# Substitutions in a nanobody against a DUF2493 domain-containing protein

Target, a DUF2493 domain-containing protein from Pseudomonadota: MTIIVCGGRHFSNYSYLHGFLNCLNIIRPITRIRHGNASGADTYADEWARNLGIPREPCPAHWVRYGKAAGPIRNGDMLSMGDVDLVVAFPGGRGTADMVEQAKAAGVGVILA

Starting nanobody, numbered sequentially rather than by an antibody scheme: QVQLQESGGGLVQAGGSLRLSCAASRSDFILAMMNWYRQPPGMQRELVATITLGDNTNYADSVKGRFTISRDRARNTVYLQMNSLKPEDTGVYYCNAFAVSRRTGAIGVYWGQGTQVTVSS

The predicted pose of the binder on its target:
């Protein structure tokens, strides 16, 4: 499956995130991950996928171009690129809450890690 | 929806033993994987033990040889037998389940409320 990973930029429990994704991968194989290319959860998910040879799709926000709207626009883009089976949300703030809200509105399943 | 309830926590002296239980509510979900996590005081949550539907088990290095995860399918309950306990094993122990809907195939992840384990020296 293709998953979006989100979470806080200051999320620091990399062992928890790696273990959680390992458990999920056993139940339903993860074939591609998408993330916002931020620090914290996004970076740890990228590292997890890289270590396993799983394709990664970093989707950075365009802060200079869109200002405060950049995060929500990027989150919508990640969903609209298609083929997303699940959003996995690690603890985070406003950006993570926005990702979860948009996923629910798009009918994409959400796991709160 | 799956509800998880931990029990069996308490105070025990170093070298002692304790058995945790996690009872899962009946539902249309398959419990594909059950986990025990712990959170030591002032520290981050860590995975302790895993059991799959096929009874494959995994353990954190810090508990290997001392802890055993098992299940009773008839009671829909997972256990953590903790032997040779150390003060470092002190923390809140959480039951966790990765479940799959029989109807839709959707994945759900569920947590218990936690049970306190305190190991005195």
């Amino acid at each position: 499956m293709t998953i979006i990973v989100c979470g806080g930029r200051h999320f620091s429990n990399y062992s928890y995130l790696h273990g959680f994704l390992n458990c999920l991968n056993i139940i339903r194989p993860i074939t591609r991950i998408r993330h916002g290319n931020a620090s914290g959860a996004d970076t740890y998910a990228d590292e997890w996928a890289r270590n396993l040879g799983i394709p990664r799709e970093p989707c950075p926000a365009h802060w200079v171009r869109y200002g405060k709207a950049a995060g929500p626009i990027r989150n919508g883009d990640m969903l609209s690129m298609g083929d997303v089976d699940l959003v996995v949300a690690f603890p985070g703030g406003r950006g993570t809450a926005d990702m979860v809200e948009q996923a629910k509105a798009a009918g994409v399943g959400v796991i709160l890690a | 929806q799956v509800q998880l309830q931990e029990s069996g926590g308490g105070l025990v002296q170093a070298g002692g033993s304790l058995r945790l239980s996690c009872a899962a509510s009946r539902s249309d979900f398959i419990l594909a994987m059950m986990n025990w996590y712990r959170q030591p005081p002032g520290m981050q949550r860590e995975l302790v033990a895993t059991i799959t539907l096929g009874d494959n088990t995994n353990y954190a290095d810090s508990v290997k040889g001392r802890f055993t995860i098992s299940r009773d399918r008839a009671r829909n309950t997972v256990y953590l037998q903790m032997n040779s306990l150390k003060p470092e094993d002190t923390g809140v122990y959480y039951c966790n389940a990765f479940a799959v809907s029989r109807r839709t195939g959707a994945i759900g992840v569920y947590w218990g409320q936690g049970t306190q384990v305190t190991v005195s020296s």

Every structure, gain, loss and neutral effect described here was computed, not measured.

## Trial 1: p.Phe98Leu and p.Val109Ile

With p.Phe98Leu and p.Val109Ile in CDR3, predicted binding fell sharply. Binder Phe98 had rested against target Phe20, Cys23, Leu24 and Ile27, a hydrophobic helix face, while binder Val109 met target Phe20 and Ile111. Both replacements were also hydrophobic, yet the variant could not be placed reliably on the target. Shape may have mattered, but neither substitution could be blamed individually. The starting sequence remained the working design.

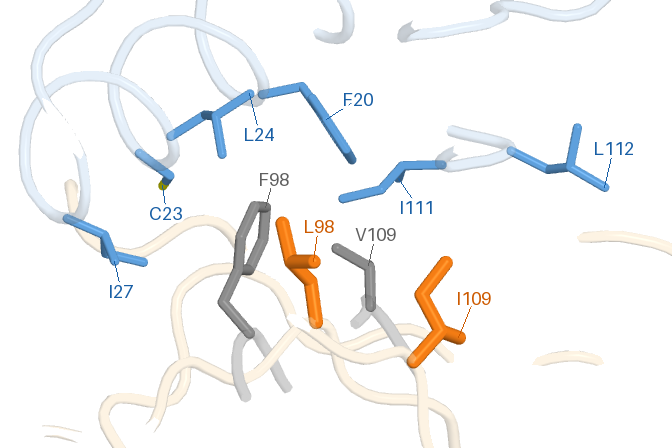
The p.Phe98Leu and p.Val109Ile sites near target Phe20, Cys23, Leu24, Ile27 and Ile111, with old side chains gray, new ones orange and target residues blue. The close-ups each come from a single predicted structure, whose polar contacts are dashed; a bond that most other predictions lack is treated as absent in the text.

## Trial 2: p.Asn58Asp

Predicted binding strength for the p.Asn58Asp variant was higher than for the working design. This CDR2 substitution exchanged an amide for a similarly sized, negatively charged carboxylate. Neither side chain held a steady contact with the target, so the contacts did not explain the gain. Asp58 was carried forward.

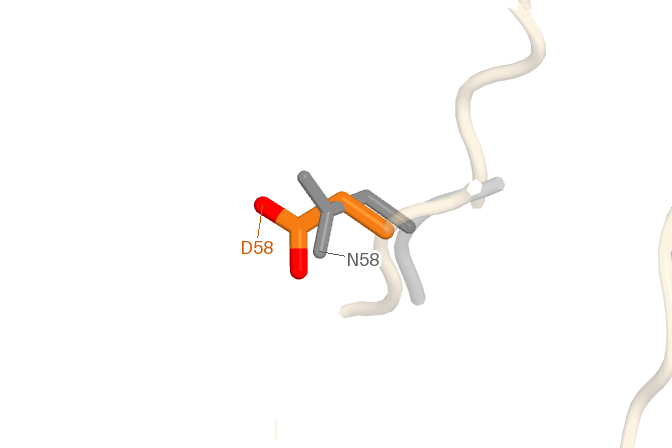
The p.Asn58Asp site, with no target residue close enough to be drawn.

## Trial 3: p.Thr52Tyr and p.Val100Glu

Once p.Thr52Tyr and p.Val100Glu were introduced, the binder was predicted to hold the target more loosely. In CDR2, Tyr52 reached target Ile26, where threonine had made no lasting contact. In CDR3, Val100 had only grazed target Ile27 and Arg28, whereas Glu100 formed a salt bridge with that arginine. However, binder Ile107 lost its contacts with target Leu24 and Ile111, which may have outweighed these additions. The pair was dropped.

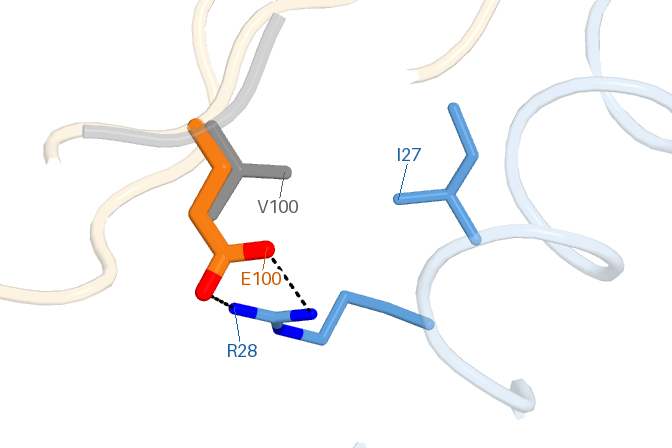
The p.Val100Glu site beside target Ile27 and Arg28.

## Trial 4: p.Ala32Tyr and p.Val109Arg

Following p.Ala32Tyr and p.Val109Arg, the target was expected to be bound far less well than by the working design. Binder Ala32 in CDR1 had sat against target Ile27, and binder Val109 against target Phe20 and Ile111. No dependable binding geometry emerged for the variant. A large ring could have crowded the first site, and a charge could have been costly at the nonpolar second one. Neither was kept.

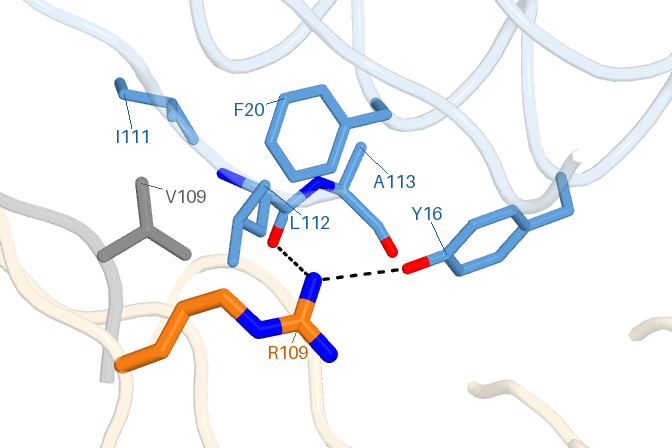
The p.Val109Arg site with target Tyr16, Phe20, Ile111 and Leu112.

## Trial 5: p.Thr52Tyr

Checked alone in silico, p.Thr52Tyr looked like a wash. Unlike threonine, the tyrosine brushed target Ile26. Binder framework residue Trp111 gained a hydrogen bond to the backbone of target Leu112, while binder Ile107 lost contact with target Ile111, so the changes may have offset each other. Comparison with trial 3 suggested that Glu100 had caused the decline in that setting. The working design kept Thr52.

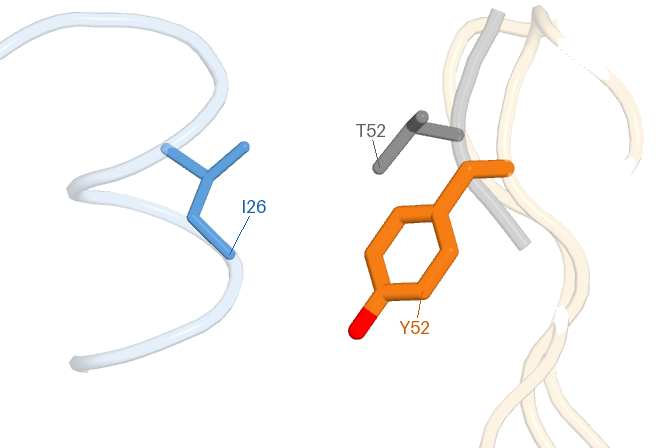
The p.Thr52Tyr site next to target Ile26.

## Trial 6: p.Ala32Val and p.Phe98Ser

For p.Ala32Val with p.Phe98Ser, computed binding dropped steeply. The model found no trustworthy arrangement of the two proteins. Small, polar serine probably could not cover the hydrophobic target helix as binder Phe98 had, and valine added bulk where binder Ala32 had met target Ile27. Their effects could not be separated, and both were discarded.

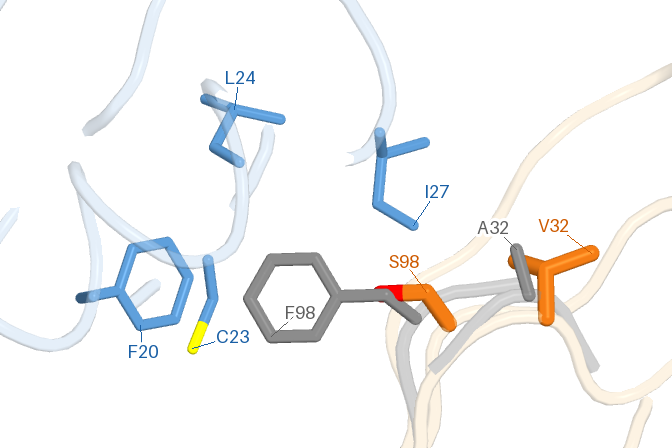
The p.Phe98Ser and p.Ala32Val variant laid onto the earlier design's pose, near target Phe20, Cys23, Leu24 and Ile27.

## Trial 7: p.Phe98Leu and p.Ile107Leu

The p.Phe98Leu and p.Ile107Leu variant had a much lower predicted binding strength than the working design. Binder Ile107 in CDR3 had lain against target Leu24, Ile27, Arg28 and Ile111, sharing part of the surface covered by binder Phe98. With both replaced, the binder's position became uncertain. Leucine has the same atoms as isoleucine but branches differently, so reshaping both side chains may have spoiled their joint fit. The working design was unchanged.

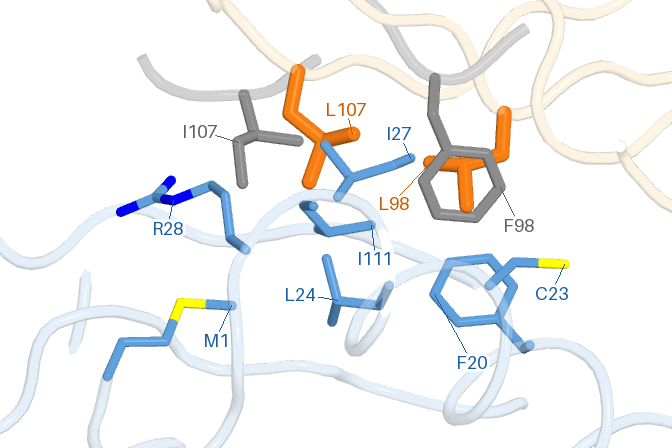
The p.Phe98Leu and p.Ile107Leu sites with target Phe20, Cys23, Leu24, Ile27, Arg28 and Ile111.

## Trial 8: p.Met33Tyr and p.Phe98Tyr

With p.Met33Tyr and p.Phe98Tyr in place, the binder was modelled as holding the target far more loosely. Binder Met33 in CDR1 had contacted target Cys23, Ile26 and Ile27, but the variant settled on a different surface. There, binder Tyr33 hydrogen-bonded to the backbone of target Pro60 and met target His62 and Tyr66, while binder Tyr98 lay against target Pro60 and His62. The added bulk and hydroxyl groups may have suited the original nonpolar patch poorly. Neither substitution was retained.

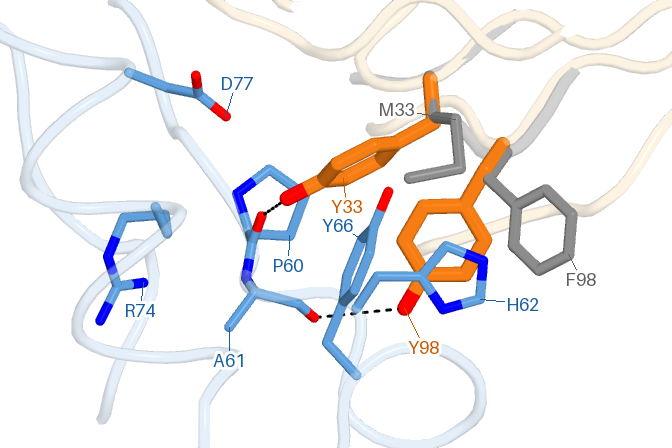
The p.Met33Tyr and p.Phe98Tyr sites, with the old binder laid onto the new pose, near target Pro60, His62 and Tyr66.

## Trial 9: p.Thr50Asn and p.Phe98Ile

After p.Thr50Asn and p.Phe98Ile, the target was predicted to be bound much more weakly. Binder Thr50 in CDR2 had made no consistent target contact, whereas binder Phe98 had been central to the interface. The variant yielded no convincing complex. Isoleucine, which branches close to the backbone, may have fitted the target helix badly, although an indirect effect of Asn50 could not be excluded. Both were set aside.

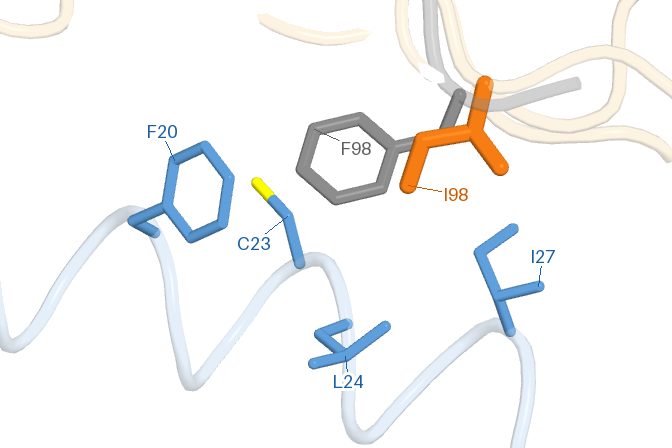
The p.Phe98Ile site, with the variant laid onto the earlier design's pose, near target Phe20, Cys23, Leu24 and Ile27.

## Trial 10: p.Thr52Tyr and p.Phe98Leu

In silico, p.Thr52Tyr with p.Phe98Leu looked like an upgrade. The binder shifted, with Leu98 still covering target Phe20, Cys23, Leu24 and Ile27. Binder Tyr52, replacing a threonine with no steady contact, lay against target Gly19 and Cys23 and hydrogen-bonded to the backbone of target Ser15. Binder Met33 traded target Ile26 and Ile27 for Tyr16 and Phe20, and the binder's framework Tyr37 exchanged its packing against target Tyr16 for a hydrogen bond.

Tyr52 alone had been neutral, and Leu98 had accompanied large predicted losses with other partners. The smaller leucine may have allowed a shift that brought the tyrosine ring over target Gly19, where the absence of a side chain leaves room. Both substitutions joined the working design.

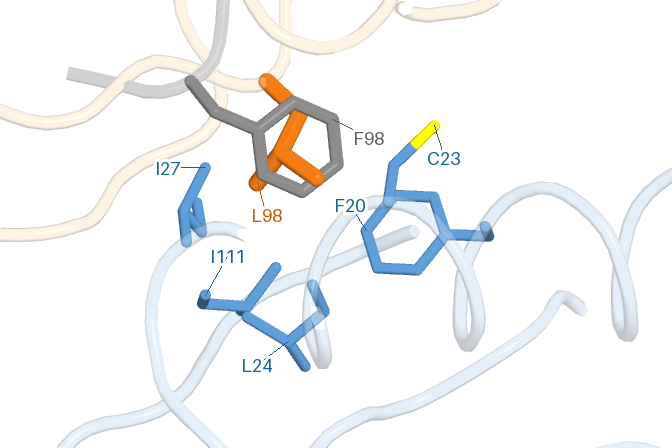
The p.Phe98Leu site with target Phe20, Cys23, Leu24, Ile27 and Ile111.

## Trial 11: p.Asp55Gly

On introducing p.Asp55Gly, predicted binding went down greatly. Neither residue at this CDR2 position touched the target steadily, although the hydrogen bond from binder Tyr37 to target Tyr16 disappeared. The contacts gave little explanation for so large a decline. Glycine may have loosened the loop bearing binder Tyr52, or the lost charge may have mattered. Asp55 stayed.

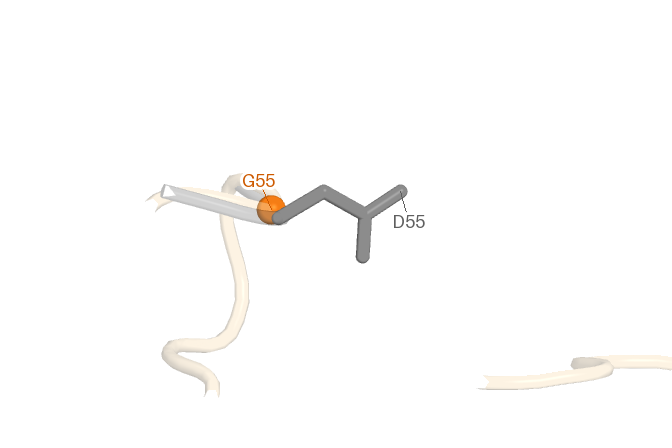
The p.Asp55Gly site, with no target residue near enough to be shown.

## Trial 12: p.Val100Glu and p.Ser101Asp

Computed binding strength for the p.Val100Glu and p.Ser101Asp variant was about level with the working design. Binder Val100 had by now been resting on target Ile27, and Glu100 replaced that contact with a salt bridge to target Arg28. Binder position 101, also in CDR3, stayed clear of the target, while binder Leu98 lost touch with target Ile27. The ion pair may merely have compensated for lost nonpolar contact. The pair was not adopted.

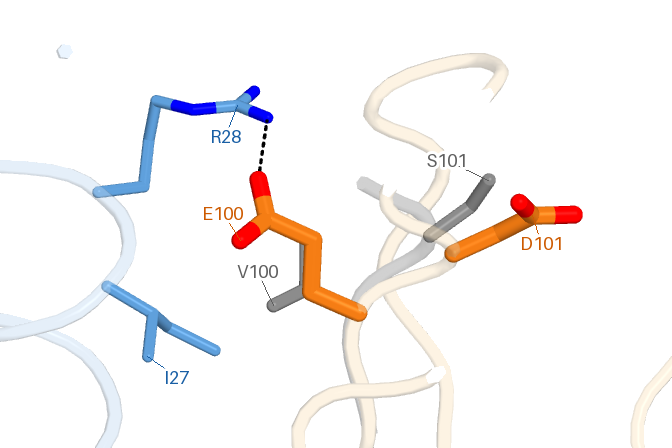
The p.Val100Glu and p.Ser101Asp sites near target Ile27 and Arg28.

## Trial 13: p.Leu98Phe and p.Val100Ile

Once p.Leu98Phe and p.Val100Ile were made, the binder was expected to grip the target much less tightly. Binder Leu98 and Val100 had both contacted target Ile27, and enlarging them left no reliably modelled complex. Phenylalanine had been tolerated alongside binder Tyr52 in trial 5, so crowding from Ile100, or from the combination, was plausible. Leu98 and Val100 were retained.

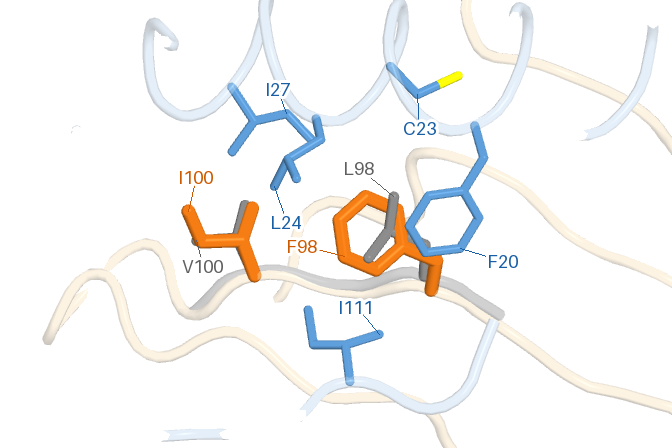
The p.Leu98Phe and p.Val100Ile sites with target Phe20, Cys23, Leu24 and Ile27.

## Trial 14: p.Leu53Ile and p.Ala106Asn

Following p.Leu53Ile and p.Ala106Asn, the target was predicted to be bound better than by the working design. In CDR2, Leu53 had met target Ile26, and Ile53 reached target Cys23 as well. In CDR3, Asn106 only skimmed target Arg28, as alanine had, and binder Val109 lost contact with target Ile111. Broader coverage of the helix by Ile53 offered a possible explanation, but neither substitution was tested alone. Both were carried forward.

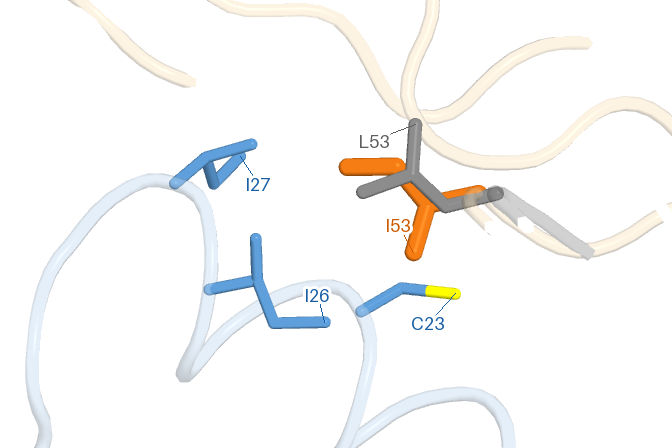
The p.Leu53Ile site beside target Cys23, Ile26 and Ile27.

## Trial 15: p.Ile30Phe and p.Val100Glu

Assessed in silico, p.Ile30Phe with p.Val100Glu looked about even with the working design. In CDR1, Phe30 reached target Ile27, where isoleucine had held no steady target contact. Binder Glu100 again exchanged valine's contact with target Ile27 for a salt bridge to target Arg28. The new interactions apparently did no more than replace what was lost, and neither substitution was taken up.

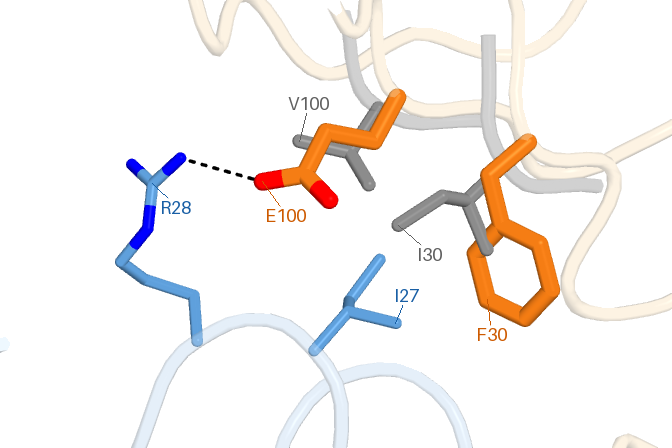
The p.Val100Glu and p.Ile30Phe sites near target Ile27 and Arg28.

## Trial 16: p.Met33Ala

With p.Met33Ala, modelled binding fell drastically. Binder Met33 had stretched across target Tyr16, Phe20 and Cys23, and the alanine variant could not be docked with any certainty. This single substitution suggested that the long, flexible, nonpolar side chain filled space that a methyl group could not. Met33 was kept.

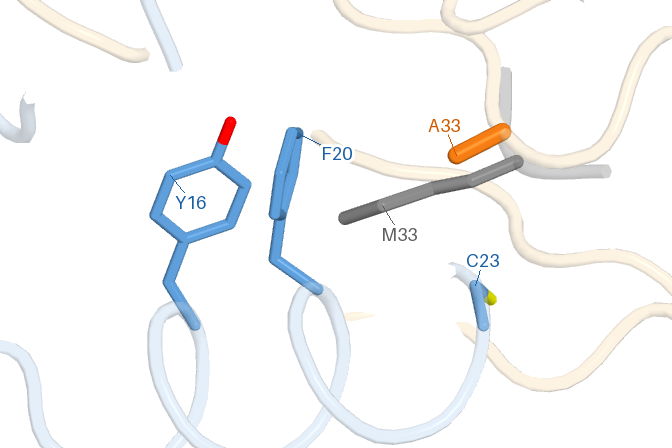
The p.Met33Ala site with target Tyr16, Phe20 and Cys23.

## What the predictions favored

The best design overall came from trial 14 and carried p.Thr52Tyr, p.Leu53Ile, p.Asn58Asp, p.Phe98Leu and p.Ala106Asn. Its interface was modelled with confidence, and its predicted binding was far better than that of the starting nanobody.

Final sequence: QVQLQESGGGLVQAGGSLRLSCAASRSDFILAMMNWYRQPPGMQRELVATIYIGDNTDYADSVKGRFTISRDRARNTVYLQMNSLKPEDTGVYYCNALAVSRRTGNIGVYWGQGTQVTVSS

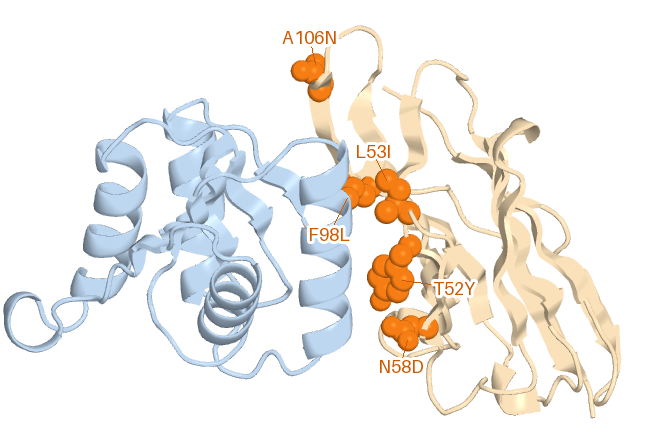
The whole final complex, with the target pale blue, the binder pale orange and side chains that differ from the start shown as orange spheres.

The predictions favored close nonpolar coverage of the target helix from Tyr16 to Ile27. At its center, they favored a long, flexible side chain at binder position 33 and leucine at 98, paired with tyrosine at 52 over target Gly19 and Cys23. Binder Ile53 extended the coverage to target Ile26, and framework Leu47 met target Tyr16.

Around this core, the favored design kept small Ala32 and Val100 against target Ile27, Val109 against target Phe20, and Ile107 across target Leu24, Ile27, Arg28 and Ile111. Binder Gly105 added a backbone hydrogen bond to target Arg28. Aspartate was preferred at binder positions 55 and 58, despite making no steady contact.

The predictions argued against alanine at binder position 33 and glycine at 55. They also disfavored variants with extra bulk at 32 or 109, or with serine, tyrosine or isoleucine at 98, although these were tested only in pairs. A salt bridge from binder position 100 to target Arg28 never accompanied a predicted gain, which suggested that this target rewarded well-fitted hydrophobic side chains more than an added ion pair at the edge.